# A minibinder against an oomycete nitroreductase domain

A phenylalanine sits among small alanines on a helix of our target, a nitroreductase domain-containing protein from Oomycota. A 63-residue minibinder lays its first helix across this patch. All structures and binding effects here are computed estimates that only experiments could confirm.

The target: MQRAPSAMNTQPYACVVVRDQADREKLAEAMLETNGRKVKEAPVTVVFAADLQPSRRVPLIQEMYGDRATAEHVEHLKHALSRFSGEGHTVDSNSSPDVSVYAWSYKQTIFAATTFLYAAQASGLSTCTMEGFDEARLKSVLGIPDRYSVPVAISCGYPKPGTERKGATPRLAPTQVFFDGMFGESAEKLFEE

The starting binder: SVFSFVVTRKLSPEEQEEVDRGVLEALEQMREVAAKANGDPAEIFEAMLSMPPIRDAILESLR

Computed backbone of the complex, before any changes:
């Protein structure tokens, strides 16, 4: 195991599926700038909520495994969460790759959201990913407990007819992004022949 | 593009139900990928490729 053990199948996120017009209008009140219009008009928006207290999922995970959840498996899960989720830690970054439960839970949630994006494409849907919202207001209007934080909302629907990319958006130069062997060392040779 | 602008026009009830079904199916596939990866981010890509609809969507995005 190079990182968090696979026994941490906690799935530390929840999704709120917003589709009724009244619910879309409530969600729009929490969105910033043009995102309010997007969520009102999109037929479905999925709000991803990251669980900041993953240890509270242990009974749920135990129930999920049923008779196969031995006492040893449950203790392993508790130990793994205590060691690796960042929950309750005031530890500096020198002792753990995941400094805080925010970082750990957001990482898990964003992997799930990315999987959702490809799965939605497989179902013929277009998506719009949004981070521009007032999180406190969003949680209030959707009833999301303080235990959760919201990294992203994804609107789903059909592509706009006649909409095409006009050209590539600017990108940072490769030498500003990629380093060879050590941080800051030029990777320019990797992009030549 | 898989991440293109979402079209918002008034949908018929049948079209809305079709979108709802697609979203639910995508959420189920997300859960299956997570279960196959067993919470290990390093295993997510292999889990995604093990699911033909997702694999095909990934391959399409690379063309």
């Amino acid at each position: 195991m190079q990182r968090a053990p696979s026994a941490m199948n906690t799935q530390p996120y929840a999704c709120v599926v917003v589709r009724d017009q009244a619910d879309r209008e409530k969600l729009a009140e929490a969105m910033l700038e043009t995102n309010g219009r997007k969520v009102k008009e999109a037929p479905v928006t999925v709000v991803f909520a990251a669980d900041l207290q993953p240890s509270r999922r242990v009974p749920l995970i135990q129930e999920m495994y049923g008779d196969r959840a031995t006492a040893e498996h449950v203790e392993h899960l508790k130990h793994a969460l205590s060691r690796f989720s960042g929950e309750g830690h005031t530890v500096d970054s020198n002792s753990s790759p995941d400094v805080s439960v925010y970082a750990w839970s957001y990482k898990q949630t964003i992997f799930a959201a990315t999987t959702f994006l490809y799965a939605a494409q497989a179902s013929g849907l277009s998506t719009c990913t949004m981070e521009g919202f007032d999180e406190a207001r969003l949680k209030s209007v959707l009833g999301i407990p303080d235990r959760y934080s919201v990294p992203v909302a994804i609107s789903c629907g059909y592509p706009k007819p006649g909409t095409e990319r006009k050209g590539a958006t600017p990108r940072l130069a490769p030498t500003q992004v990629f380093f060879d062997g050590m941080f800051g060392e030029s990777a320019e040779k990797l992009f030549e022949e | 593009s898989v991440f293109s602008f979402v079209v918002t026009r008034k949908l018929s009830p049948e079209e809305q139900e079709e979108v709802d079904r697609g979203v639910l199916e995508a959420l189920e596939q997300m859960r299956e990928v997570a279960a196959k990866a067993n919470g290990d981010p390093a295993e997510i890509f292999e889990a995604m490729l093990s699911m033909p609809p997702i694999r095909d969507a990934i391959l399409e995005s690379l063309r």

That phenylalanine is F116. Each mutant is compared with the template, the best design so far, which is initially the starting binder.

## Helix 1 and the loops

What happens when helix 1 of the binder takes A26Y and L27Y? The mutant is predicted to bind far more weakly and has no reliable modelled pose. In the template, A26 fits against the target's F116, A119 and A120, while L27 also touches F116. Two tyrosines probably overcrowd this space.

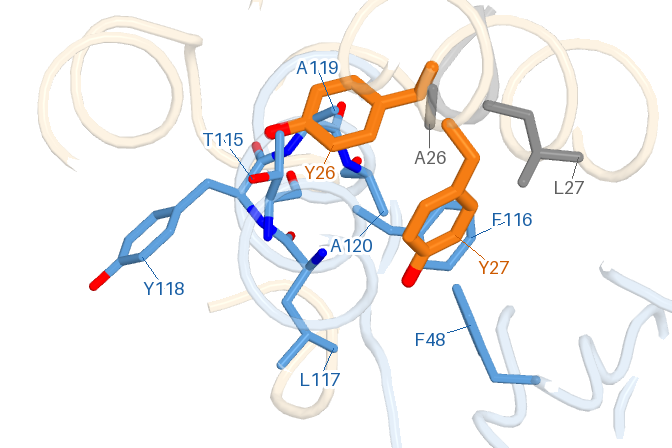
A26Y and L27Y near the target's F116, A119 and A120, laid onto the earlier pose, with old side chains gray, new ones orange and target residues blue. The close-ups each come from a single predicted structure, whose polar contacts are dashed; the text counts only contacts that most of the models share.

How about T8V and N38D, both in loops? Predicted binding is about unchanged, so the template stays. V8 loosens the contact T8 had with the target's E41. Unlike N38, which only grazes the target, D38 forms a salt bridge to its R3 and hydrogen bonds to its S6, N9 and Y65. New polar contacts need not pay, perhaps because they replace bonds to water.

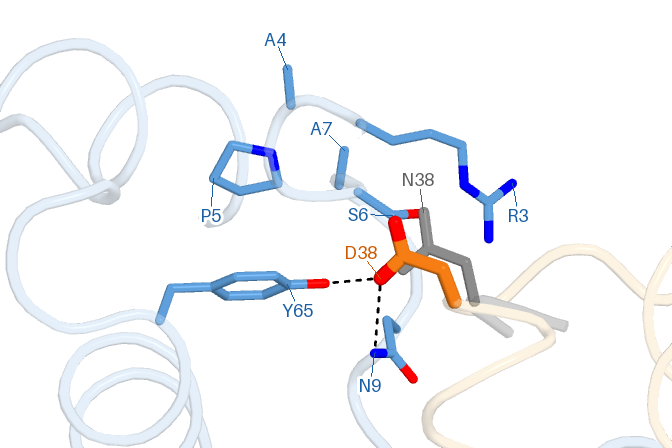
N38D beside the target's R3, S6, N9 and Y65.

What do F5G, I44V and E60G do together? They are expected to make little difference, and none is kept. F5 and E60 hardly engage the target, and G5 now bonds through its backbone to the target's S126 and K160. That may offset the shorter V44 drawing away from the target's F111.

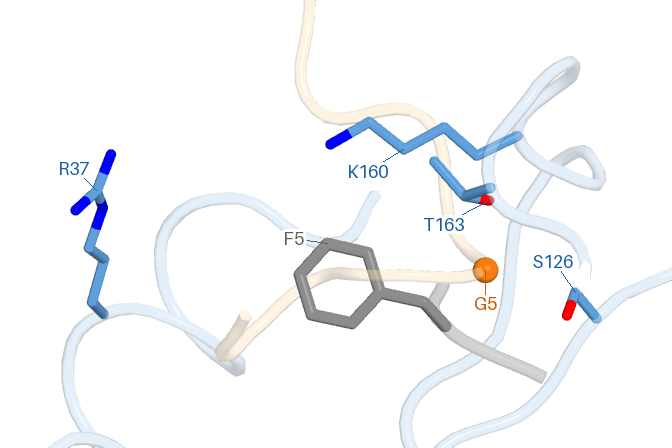
F5G near the target's S126 and K160.

Where do L11Y and V33P lead? The predicted effect is negative. Y11 keeps the leucine's contact with the target's P43 and adds packing and a hydrogen bond to Y158. P33 still touches the target's T115, but proline lacks the amide hydrogen a helix needs and may distort helix 1. The binder's Q16 also loses its hydrogen bond to the target's R24.

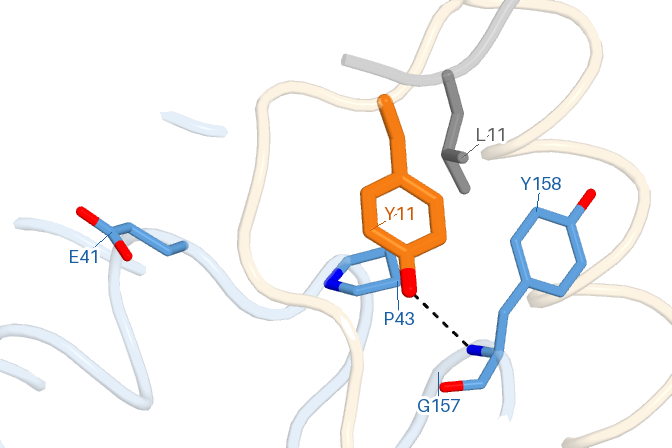
L11Y beside the target's P43 and Y158.

And the combination of V7A, E25P and I44M? It is predicted to impair binding. A7 still meets the target's K160, now with a backbone hydrogen bond, and M44 takes over the packing on F111. E25 only brushed the target's S123, so P25 gives up little contact, but a mid-helix proline is again a plausible culprit.

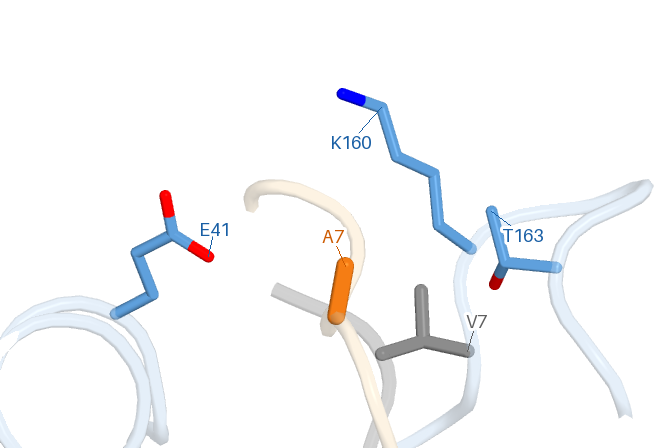
V7A near the target's K160, with the old binder laid onto the new pose.

## The face around F116

What if the binder takes A26F and L27R? This pair is expected to hurt greatly, and no dependable pose emerges. A ring replaces the methyl group nestled against the target's F116, A119 and A120, while a charge replaces the leucine on F116. Crowding and charge burial are both possible causes.

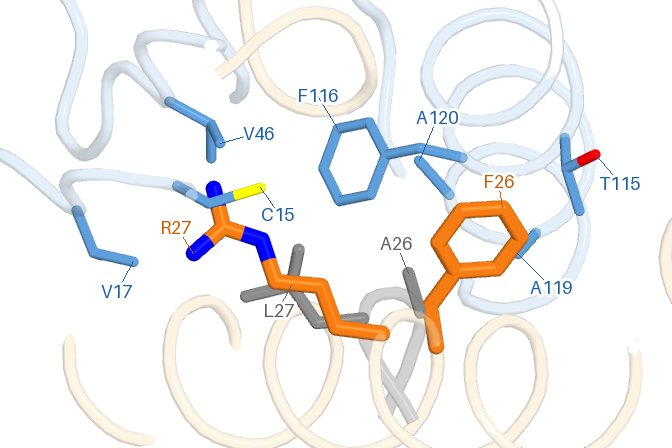
A26F and L27R laid onto the earlier pose, near the target's V17, F116, A119 and A120.

How does the binder fare with L27T, V33T and N38D? It is predicted to bind much more weakly. T27 and T33 still touch the target's F116 and T115, and D38 bonds to its Y65. Since N38D was tolerated earlier, suspicion falls on the threonines, which bring hydroxyls to a largely nonpolar face and favor helices poorly.

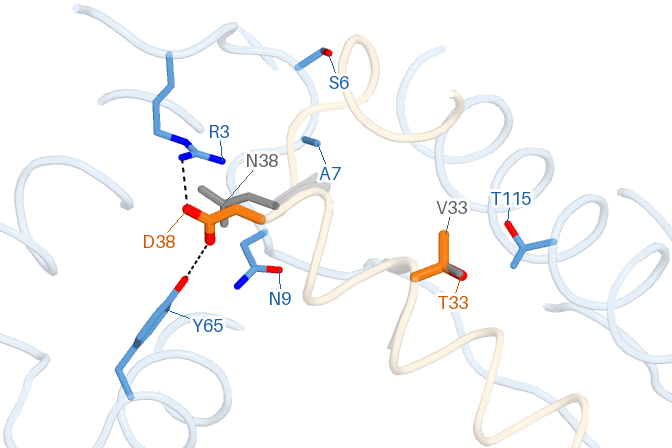
N38D and V33T with the target's R3, Y65 and T115.

## The rim and the adjoining core

What comes of F5Y, D20E and E43R? Together they are predicted to improve binding, and this mutant becomes the template. Y5 rests on the target's R165, where F5 had only glancing contacts. E20 preserves the salt bridge from D20 to the target's R19 and, being longer, packs against it too. R43, like E43, makes no lasting contact. The extra packing may explain the gain, though no mutation is tested alone.

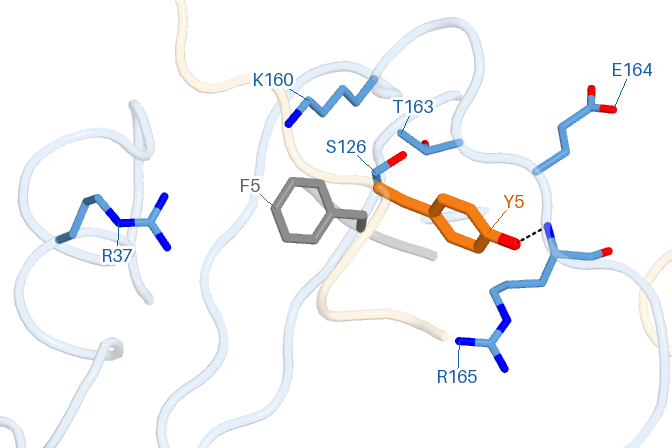
F5Y near the target's K160 and R165.

On this template, what do V23A and I58Y bring? They are predicted to diminish binding. V23 touches the target's V44, F116 and C156, whereas A23 reaches only V44, probably leaving a cavity. Y58 lies on the target's Y118 just as I58 did. The binder's Q16 also loses its hydrogen bonds to the target's R24 and the P43 backbone.

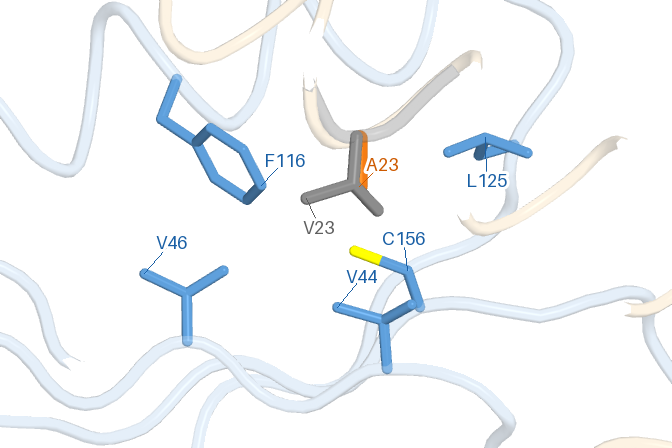
V23A among the target's V44, F116 and C156.

Do E25L and I54V shift the balance? Predicted binding barely moves, and neither is carried forward. L25 skims the target's S123 as the glutamate did, and V54 retains the isoleucine's contact with A119. Both positions seem to allow some variation.

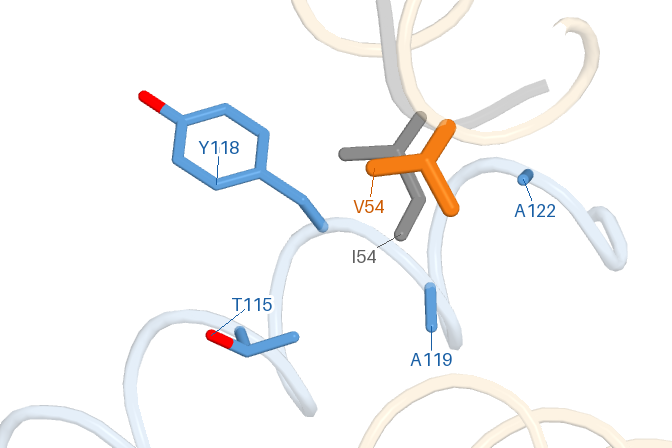
I54V beside the target's Y118 and A119.

What about Q29W with I54L? The mutant is predicted to bind more tightly and takes over as the template. Q29 packed on the target's A119, while the broad tryptophan ring covers A119, A122 and S123. L54 stays on A119, and the binder's G22 and E25 gain hydrogen bonds to S123. Small target residues plausibly leave room for a ring here, although the leucine may share the credit.

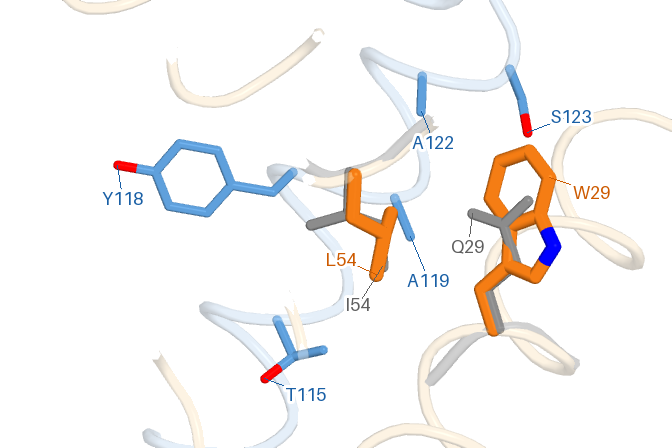
Q29W and I54L around the target's A119, A122 and S123.

## The N-terminal loop and the helical contacts

How does this template respond to Y5R and M30A? The pair is expected to hurt. In this template Y5 bonds through its backbone to the target's S126 and K160, and R5 does the same. M30 reaches the target's F48, A112 and T115, but A30 meets only T115 and F116. Losing that long nonpolar reach is the likelier cause.

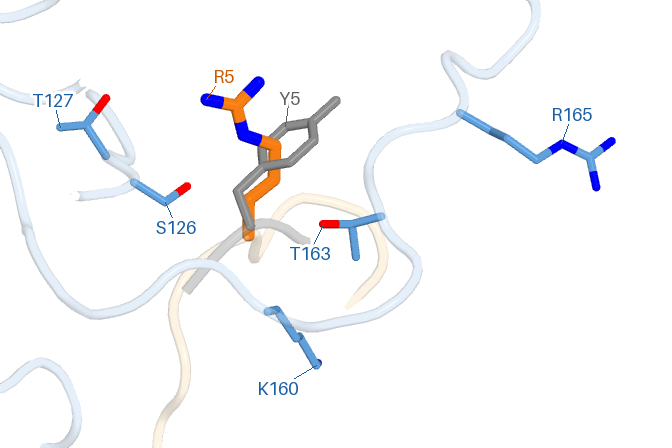
Y5R near the target's S126, K160 and R165.

What follows from E20H, M30Y and S61Q? The predicted effect is strongly negative. H20 still touches the target's R19 but forfeits the salt bridge. Y30 hydrogen-bonds to the target's Y13 yet loses F48, suggesting that a rigid ring cannot follow methionine's path. Q61 settles on the target's Y118, which S61 scarcely reached, while the binder's V7 loses its hold on Y158.

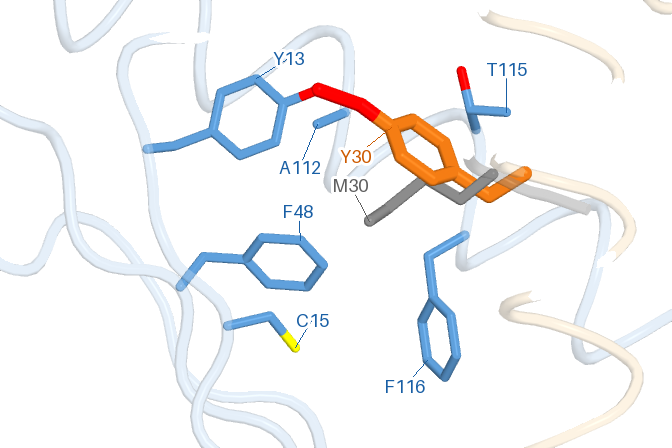
M30Y among the target's Y13, F48, A112 and T115.

What would V6A, E25Y and P41K do? They are predicted to impair binding severely. V6 nestles against the target's S126, T127, C156 and G157, whereas A6 has no stable contact, which may unseat the loop. Y25 drops the glutamate's hydrogen bond to the target's S123. K41 keeps the proline's contact with F111 but trades the target's S6 for Q108.

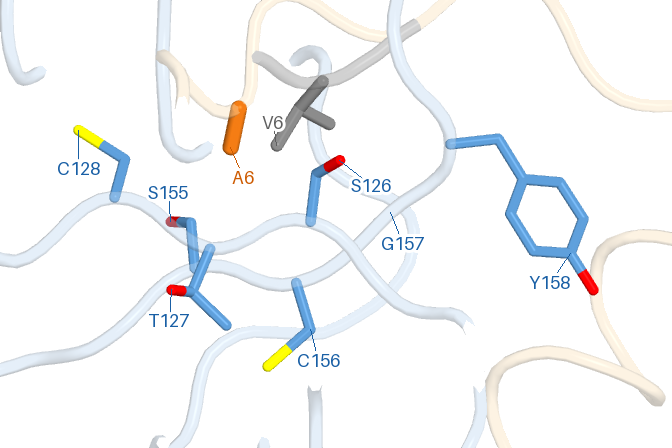
V6A beside the target's S126, T127, C156 and G157.

And how do E18D and M48K turn out? Together they are predicted to diminish binding sharply. The shorter D18 loses the hydrogen bond and packing that E18 had with the target's Y158. M48 spans the target's T115 and Y118, while K48 keeps only T115 and brings a charge to a nonpolar contact. Either mutation could be responsible.

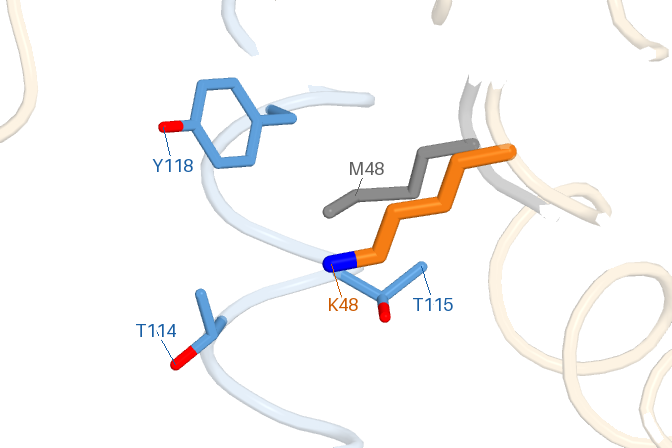
M48K beside the target's T115 and Y118.

## What the target wants

The best design carries F5Y, D20E, E43R, Q29W and I54L. It has a confidently modelled interface and is predicted to bind far more tightly than the starting binder.

Its sequence: SVFSYVVTRKLSPEEQEEVERGVLEALEWMREVAAKANGDPARIFEAMLSMPPLRDAILESLR

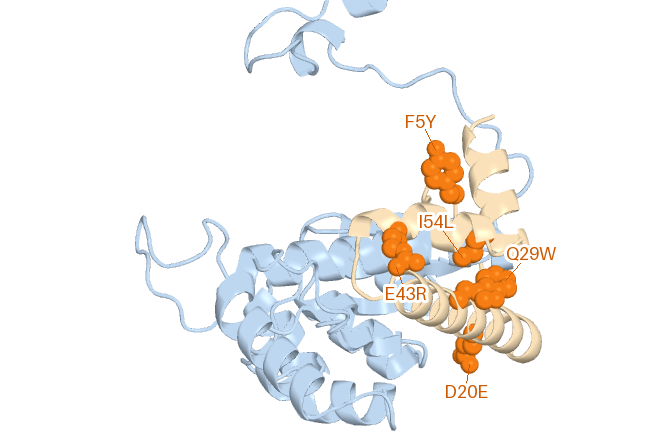
The final complex, with the target pale blue, the binder pale orange and side chains that differ from the start as orange spheres.

Because the mutations come in groups, the lesson at each position is an inference. The predictions favor a closely fitted nonpolar face on helix 1. The binder's small A26 and aliphatic V23 and L27 surround the target's F116, and flexible M30 reaches F48. Beside them, broad W29 covers the target's A119, A122 and S123, while nonpolar M48 spans T115 and Y118.

Toward the edges, the predictions favor the binder's V6 against the target's strands, with backbone bonds from the same loop to S126, Y158 and K160. They also favor glutamates at binder positions 18 and 20, long enough to engage the target's Y158 and R19.

They argue against rings at binder position 26, departures from leucine at 27, alanine at 6, 23 or 30, tyrosine at 30, lysine at 48 and prolines within helix 1.